Shaping a nanobody against a MOSC domain-containing protein

The surface covered by this nanobody combines strand residues, including several valines, with a neighbouring helical stretch bearing methionines. Charged side chains lie alongside these nonpolar ones. The target is a MOSC domain-containing protein from Dermacoccaceae, and the sequence shown may represent just one domain of it.

Target sequence: MTMRVVHLAIYPEKGAPGVDLSTVAVEQEGLAGDRRKKAAIHLVTMPDMDQDDPPRANIVVDTAGTDLESLVGQQLQLGTVTLGVTQRPSNCPGIYADVIRPGQVSVGDDIDVTAPDQTD

Starting nanobody: QVQLVESGGGSVQAGGSLRLSCAASGSTRFIKGMGWFRQAPGKEREGVAALRKSDGSTYYANSVKGRFTVSLDNAKNTVYLQMNSLKPEDTALYYCAAWVKDLSLEDKLKDPSYWGQGTQVTVSA

This is the structural model for those sequences.
Amino acid sequence: MTMRVVHLAIYPEKGAPGVDLSTVAVEQEGLAGDRRKKAAIHLVTMPDMDQDDPPRANIVVDTAGTDLESLVGQQLQLGTVTLGVTQRPSNCPGIYADVIRPGQVSVGDDIDVTAPDQTD
Amino acid sequence: QVQLVESGGGSVQAGGSLRLSCAASGSTRFIKGMGWFRQAPGKEREGVAALRKSDGSTYYANSVKGRFTVSLDNAKNTVYLQMNSLKPEDTALYYCAAWVKDLSLEDKLKDPSYWGQGTQVTVSA
Repeated sequence: MTMRVVHLAIYPEKGAPGVDLSTVAVEQEGLAGDRRKKAAIHLVTMPDMDQDDPPRANIVVDTAGTDLESLVGQQLQLGTVTLGVTQRPSNCPGIYADVIRPGQVSVGDDIDVTAPDQTD
Repeated sequence: QVQLVESGGGSVQAGGSLRLSCAASGSTRFIKGMGWFRQAPGKEREGVAALRKSDGSTYYANSVKGRFTVSLDNAKNTVYLQMNSLKPEDTALYYCAAWVKDLSLEDKLKDPSYWGQGTQVTVSA
């Protein structure tokens, strides 16, 4: 079993409830409709969401036993999208990522970890 | 990070009834549907019944309509399969399944996200 997208959400306005999505376009600056933030995309694990005040994350991942934070510096392929994992957040769980290749992602998509590809 | 555990399998004579249970544990908040598959010896695994959590809609394979009923206890994250008027052809390993995708007409009983280990149902003539 590979890693998998299990939930997608955007947060168009600070402090307002998020909007759950079954599929979403991923643009250079983040998920379409999400408010602009310093990190383009925030990914967390399913257990990270099992708390009283869960993080307002964009992508929830079933890691299939992989430590999500070990992926810093790696690339993720999901749907037609490529993300570059940049860092751990200072004050919340998960990882931040930038968009390397825009595209479309859906709940249920597999997530593949790939080595950075510097060839065009 | 979701585990599905089936129970309730066993042996019965034709015409009898069994009730299967499947408890989901772990990070269950993302489950959008639950259901049942079965696999008889020498056959492909086939969908039996599914329930959509958002509105309680159910779907059944034609071979079990009118005899089997799927239901869900949301508080326990447990799906049930009530099997009545059992036939020898119902003999199979029955698997619980769960989806993180919302179930649609075209996606029913396809590509579940999680599987249980299965529970055996044997129906004697």

All structures and effects described here come from computation, not experiment. Residues are numbered sequentially along each chain, without an antibody numbering scheme.

In the starting binder's CDR1 loop, Ser27 rests against target Met46 and hydrogen-bonds to Asp50, Arg29 engages target Met49, and Phe30 lies among target Val6, His7, Met46, Met49 and Val60. In CDR3, Val100 touches target Val6 and Val107, the backbone of Ser113 hydrogen-bonds to target Arg4, and Tyr114 leans on and hydrogen-bonds to target Asp62. Each variant is built from and compared with the working design, meaning the best sequence so far.

Predicted binding is examined for the R29K variant, and the result is approximate parity with the starting design. Lysine keeps the positive charge and the hydrogen bond to the backbone of target Met49, but loses arginine's packing against that residue. That packing therefore seems to contribute little. The working design retains Arg29.

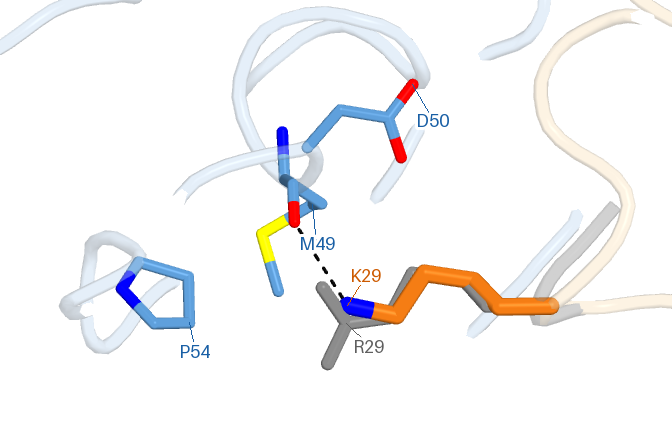
R29K is shown with the old side chain in gray, the new one in orange, and target Met49, Asp50 and Pro54 in blue. In every panel, a dashed line is a polar contact in that particular model; a bond that most other predictions lack is treated as absent in the text.

The I31L/K101N variant, modelled in complex with the target, is seemingly no different as a binder. Neither isoleucine nor leucine at CDR1 position 31 makes steady contact with the target. In CDR3, Lys101 only grazes target Val107 and Gly108, whereas the shorter, neutral asparagine settles against Val107 with no evident net benefit. Neither replacement is kept.

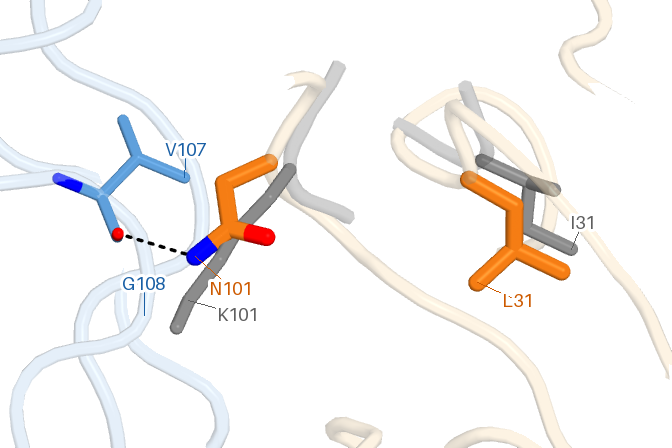
I31L/K101N is shown with target Val107 and Gly108.

With D111T/S113F introduced into CDR3, predicted affinity rises. Phe113 preserves the backbone hydrogen bond to target Arg4 and adds packing against Arg4, Val5, Val6 and Gly108, while binder position 111 has no steady contact before or after. Elsewhere, binder Gln1 gains packing against target Asp62 as binder Tyr114 loses it, and binder Val100 loses touch with target Val107. Covering nonpolar strand surface with a ring is the likeliest source of the gain, although the replacements are not tested separately. Both enter the working design.

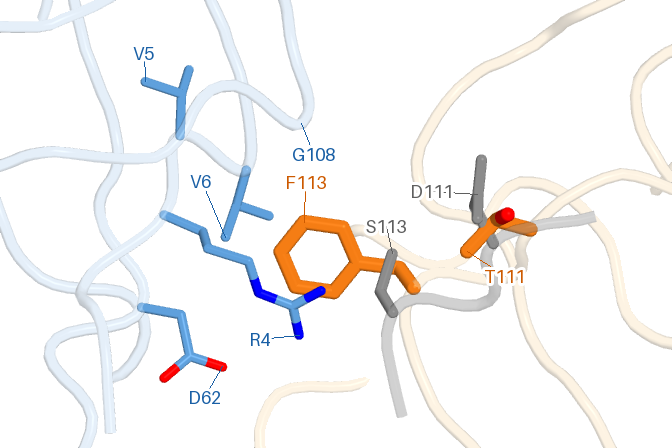
D111T/S113F is shown with target Arg4, Val5, Val6, Asp62 and Gly108.

For S27N/F113L, computed binding shows a large loss relative to the working design. The variant cannot be placed reliably on the target, so its contacts are unknown. Asparagine may fit poorly where serine meets target Met46 and Asp50, and leucine lacks the broad ring that covers the target strand. Either could be responsible, and both are discarded.

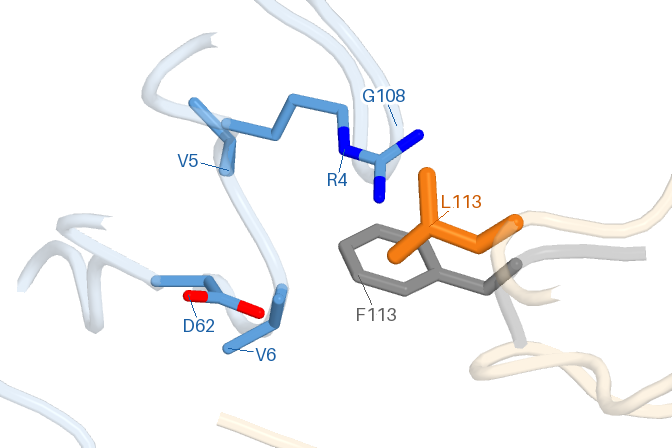
The F113L replacement is shown with target Arg4, Val5, Val6, Asp62 and Gly108.

Modelled with the target, the F113Y variant appears to be a much weaker binder. No dependable binding arrangement emerges, although tyrosine differs from phenylalanine only by a hydroxyl group. A reasonable inference is that the site around target Val5, Val6 and Gly108 lacks either room for that group or a polar partner to offset its burial. Phe113 stays in the binder.

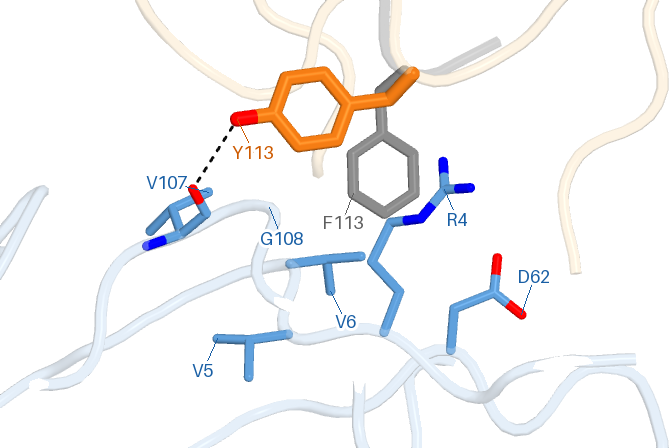
F113Y is shown with target Arg4, Val5, Val6, Asp62, Val107 and Gly108.

With F30T introduced, expected affinity falls sharply. The original CDR1 ring spans target Val6, His7 and Val60 in the strands and Met46 and Met49 in the helical stretch, whereas the variant has no well-defined position on the target. Threonine is probably too small and polar to cover this largely hydrophobic patch. The single replacement marks binder Phe30 as important, and it is retained.

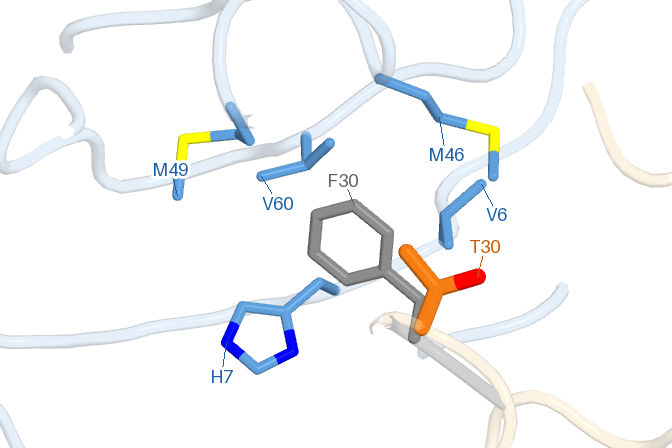
F30T, laid onto the earlier design's pose, is shown with target Val6, His7, Met46, Met49 and Val60.

When binding is computed for F30V/Y114R, the result is a large loss, and the geometry of the complex is uncertain. Valine is nonpolar but offers much less surface than phenylalanine. Arginine could in principle pair with target Asp62, the hydrogen-bond partner of binder Tyr114, yet that possibility does not rescue the variant. The two effects cannot be separated, and the pair is set aside.

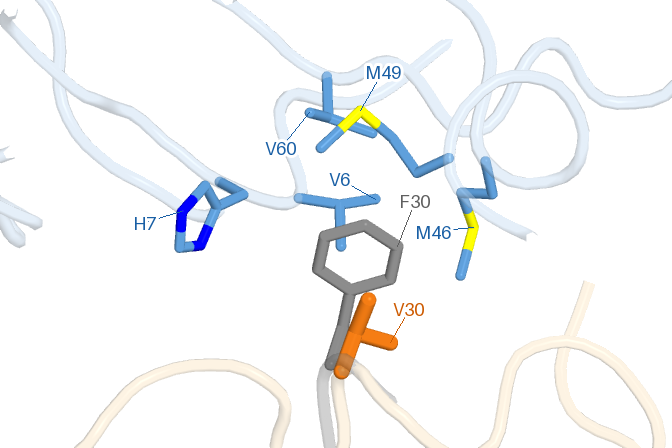
The F30V replacement, superimposed on the earlier design's pose, is shown with target Val6, His7, Met46, Met49 and Val60.

The L103E/K108Y variant is seemingly a stronger binder in the model. Neither CDR3 position touches the target steadily, before or after, but binder Tyr114 regains its packing against target Asp62. The replacements make the loop more negative and might alter how it presents its other residues, though the contacts do not establish a cause. Both are carried forward.

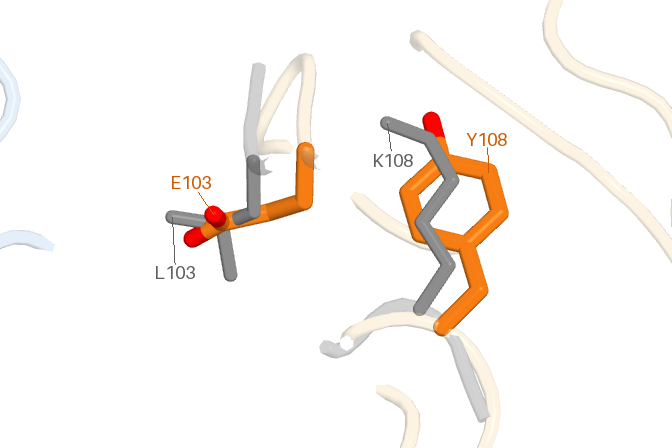
L103E/K108Y is shown, with no target residue near enough to be drawn.

With F30L/F113L in place, predicted affinity drops steeply, and no trustworthy complex is obtained. Leucine keeps both binder positions hydrophobic but substitutes a smaller, branched group for each flat ring adjoining target Val6. Hydrophobicity alone thus appears insufficient at one or both sites. The working design keeps its phenylalanines.

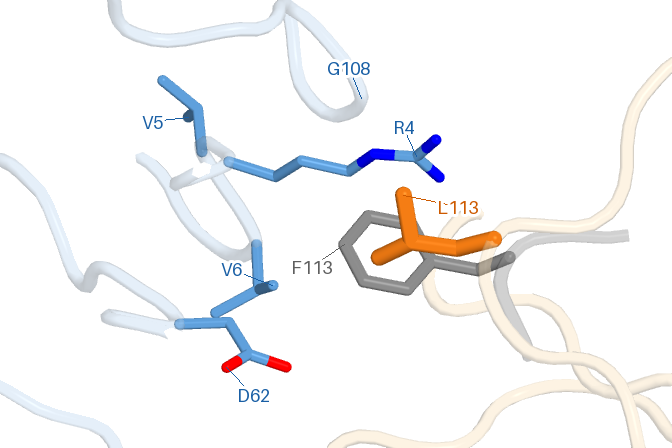
The F113L replacement is shown beside target Arg4, Val5, Val6, Asp62 and Gly108.

Predicted binding for F30H/F113I shows another large loss, again without a reliable placement. Histidine brings a smaller, more polar ring to the target's methionines and valines, while isoleucine branches close to the backbone and may not reach across the target strand as phenylalanine does. Both explanations remain tentative, and neither replacement is adopted.

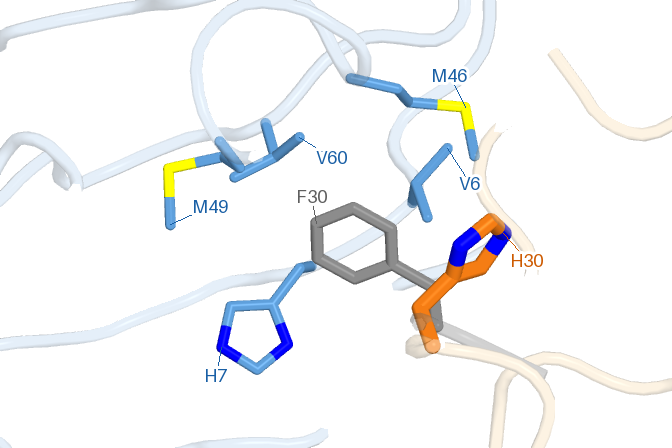
The F30H replacement, laid onto the earlier design's pose, is shown with target Val6, His7, Met46, Met49 and Val60.

The modelled R29F/F30L variant seems a far weaker binder. Its contacts cannot be assigned with confidence. Phenylalanine at position 29 has no side-chain donor for the backbone of target Met49, and adding a ring there evidently does not make up for removing the one next door. The binder keeps Arg29 and Phe30.

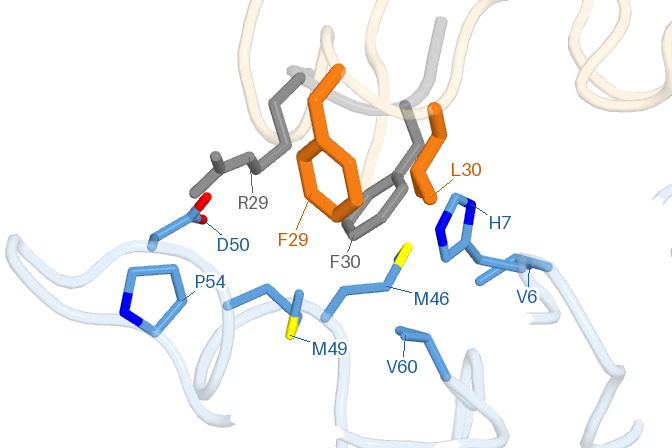
R29F/F30L is shown with target Val6, His7, Met46, Met49, Asp50, Pro54 and Val60.

With Y114K introduced, computed affinity falls a long way. Tyrosine both packs against and hydrogen-bonds to target Asp62, whereas lysine makes no lasting target contact despite its complementary charge. Binder Phe113 also exchanges target Val5 and Gly108 for Met46 and Asp62, and binder Gln1 loses contact with Asp62. The tyrosine may therefore help position the neighbouring ring as well as engage the target itself. It remains in the working design.

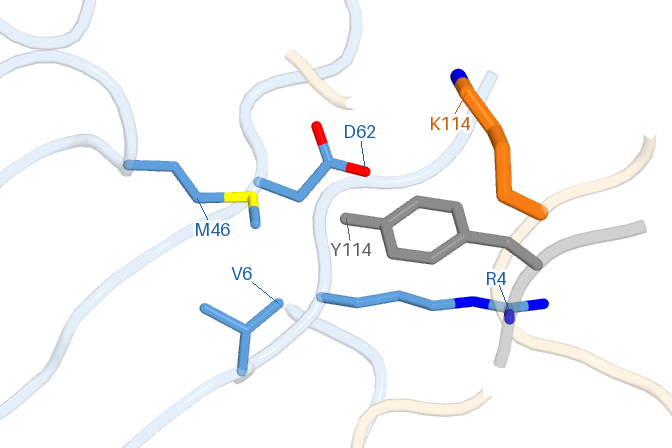
Y114K is shown with target Arg4, Val6, Met46 and Asp62.

Binding is modelled for F30W/V100I, and the result is a loss relative to the working design. Tryptophan reaches the same target residues as phenylalanine, and isoleucine still touches target Val6. However, binder Ser27 loses its hydrogen bond to target Asp50, binder Arg29 its packing against target Met49, and binder Lys101 a hydrogen bond that it makes in the working design to the backbone of target Val107. Extra bulk at either position may displace these neighbours. The pair is not kept.

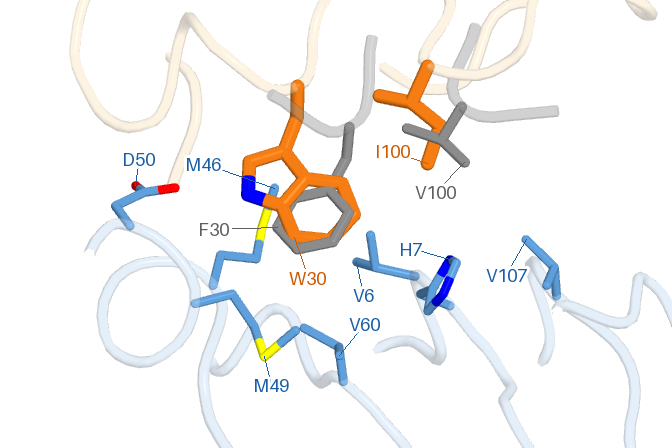
F30W/V100I is shown with target Val6, His7, Met46, Met49, Asp50, Val60 and Val107.

The K101L variant, modelled in the complex, appears to bind more strongly. Leucine gives up lysine's hydrogen bond to the backbone of target Val107, but maintains packing there and also reaches target Ser22. A compact nonpolar side chain plausibly suits these target loops because it adds contact without the cost of partly burying a charge. Leu101 joins the working design.

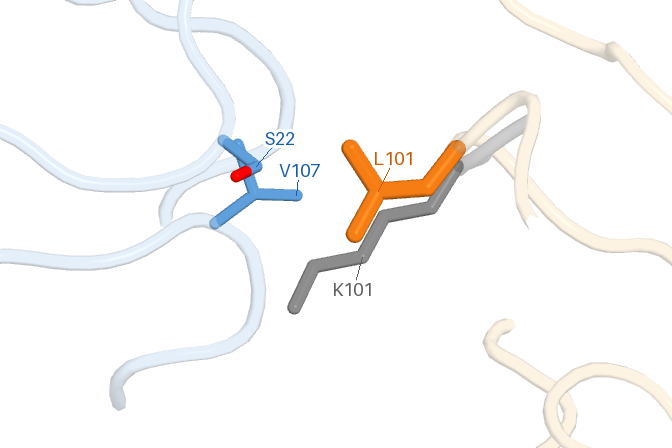
K101L is shown with target Ser22 and Val107.

With F30Y/F113Y introduced, predicted affinity falls greatly. Binder Tyr30 retains most of phenylalanine's partners but loses target Met46. Binder Tyr113 hydrogen-bonds to the backbone of target Arg4 and lies against Arg4 and Val6, but no longer against Val5 or Gly108. The added hydroxyls seem to disturb how the rings sit. Since F113Y alone is already very unfavourable, the separate cost of F30Y is unknown. Both are rejected.

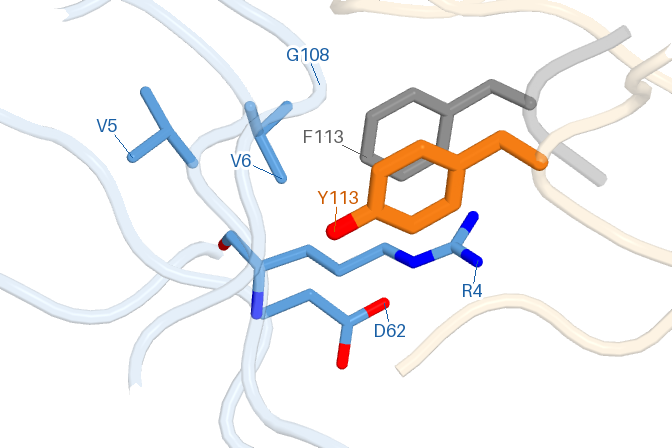
The F113Y replacement is shown with target Arg4, Val5, Val6, Asp62 and Gly108.

For S27L/Y114I, the computed result is a large loss of binding, with no convincing arrangement of the two proteins. Each replacement removes a hydroxyl from a residue that hydrogen-bonds to a target aspartate, Asp50 for the serine and Asp62 for the tyrosine. Purely nonpolar side chains probably suit at least one of these sites poorly. The working design is unchanged.

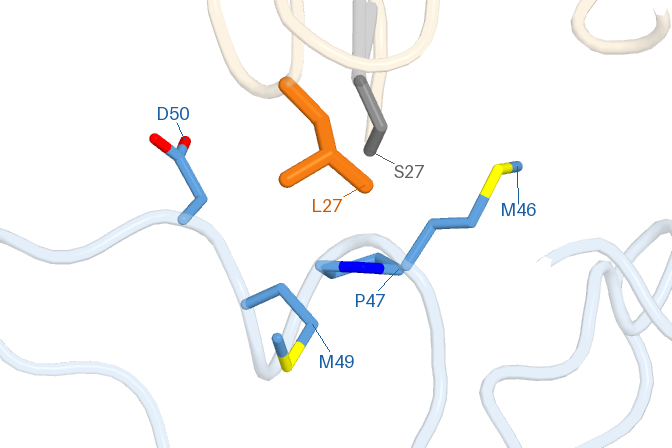
The S27L replacement is shown with target Met46, Pro47, Met49 and Asp50.

The V100Y/F113Y variant is seemingly a much weaker binder when modelled, and its position on the target is unresolved. Tyrosine could crowd the space where binder Val100 meets target Val6, but F113Y could account for the loss by itself, so little follows about position 100. Neither replacement is retained.

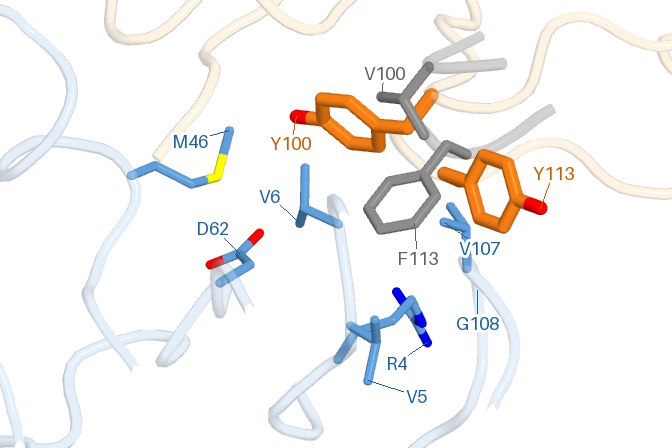
V100Y/F113Y is shown with target Arg4, Val5, Val6, Met46, Asp62, Val107 and Gly108.

The best design overall carries K101L/L103E/K108Y/D111T/S113F. It is predicted to bind far better than the starting nanobody, and its interface is modelled with confidence.

Final sequence: QVQLVESGGGSVQAGGSLRLSCAASGSTRFIKGMGWFRQAPGKEREGVAALRKSDGSTYYANSVKGRFTVSLDNAKNTVYLQMNSLKPEDTALYYCAAWVLDESLEDYLKTPFYWGQGTQVTVSA

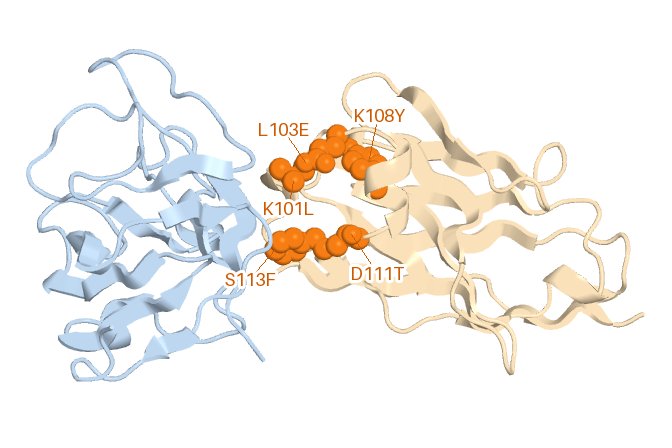
The whole final complex is shown with the target in pale blue, the binder in pale orange, and side chains that differ from the start as orange spheres.

Against this target, the predictions favor a binder built around three aromatic residues. Phe30 covers the target's valine and methionine patch, Phe113 lies along target Arg4 to Val6, and Tyr114 supplies packing and a hydrogen bond at target Asp62. Leucine is preferred to lysine at binder position 101, beside target Ser22 and Val107. The binder's Glu103 and Tyr108 help as a pair, apparently indirectly.

Around this core, the models accept arginine or lysine at binder position 29 as a donor to the backbone of target Met49. They also support keeping the binder's small, polar Ser27 and compact Val100, although neither is varied alone. The changes they disfavor are smaller or more polar side chains at binder positions 30 and 113, even tyrosine at 113, added bulk at 30 and 100 together, and a positive charge in place of the tyrosine at 114.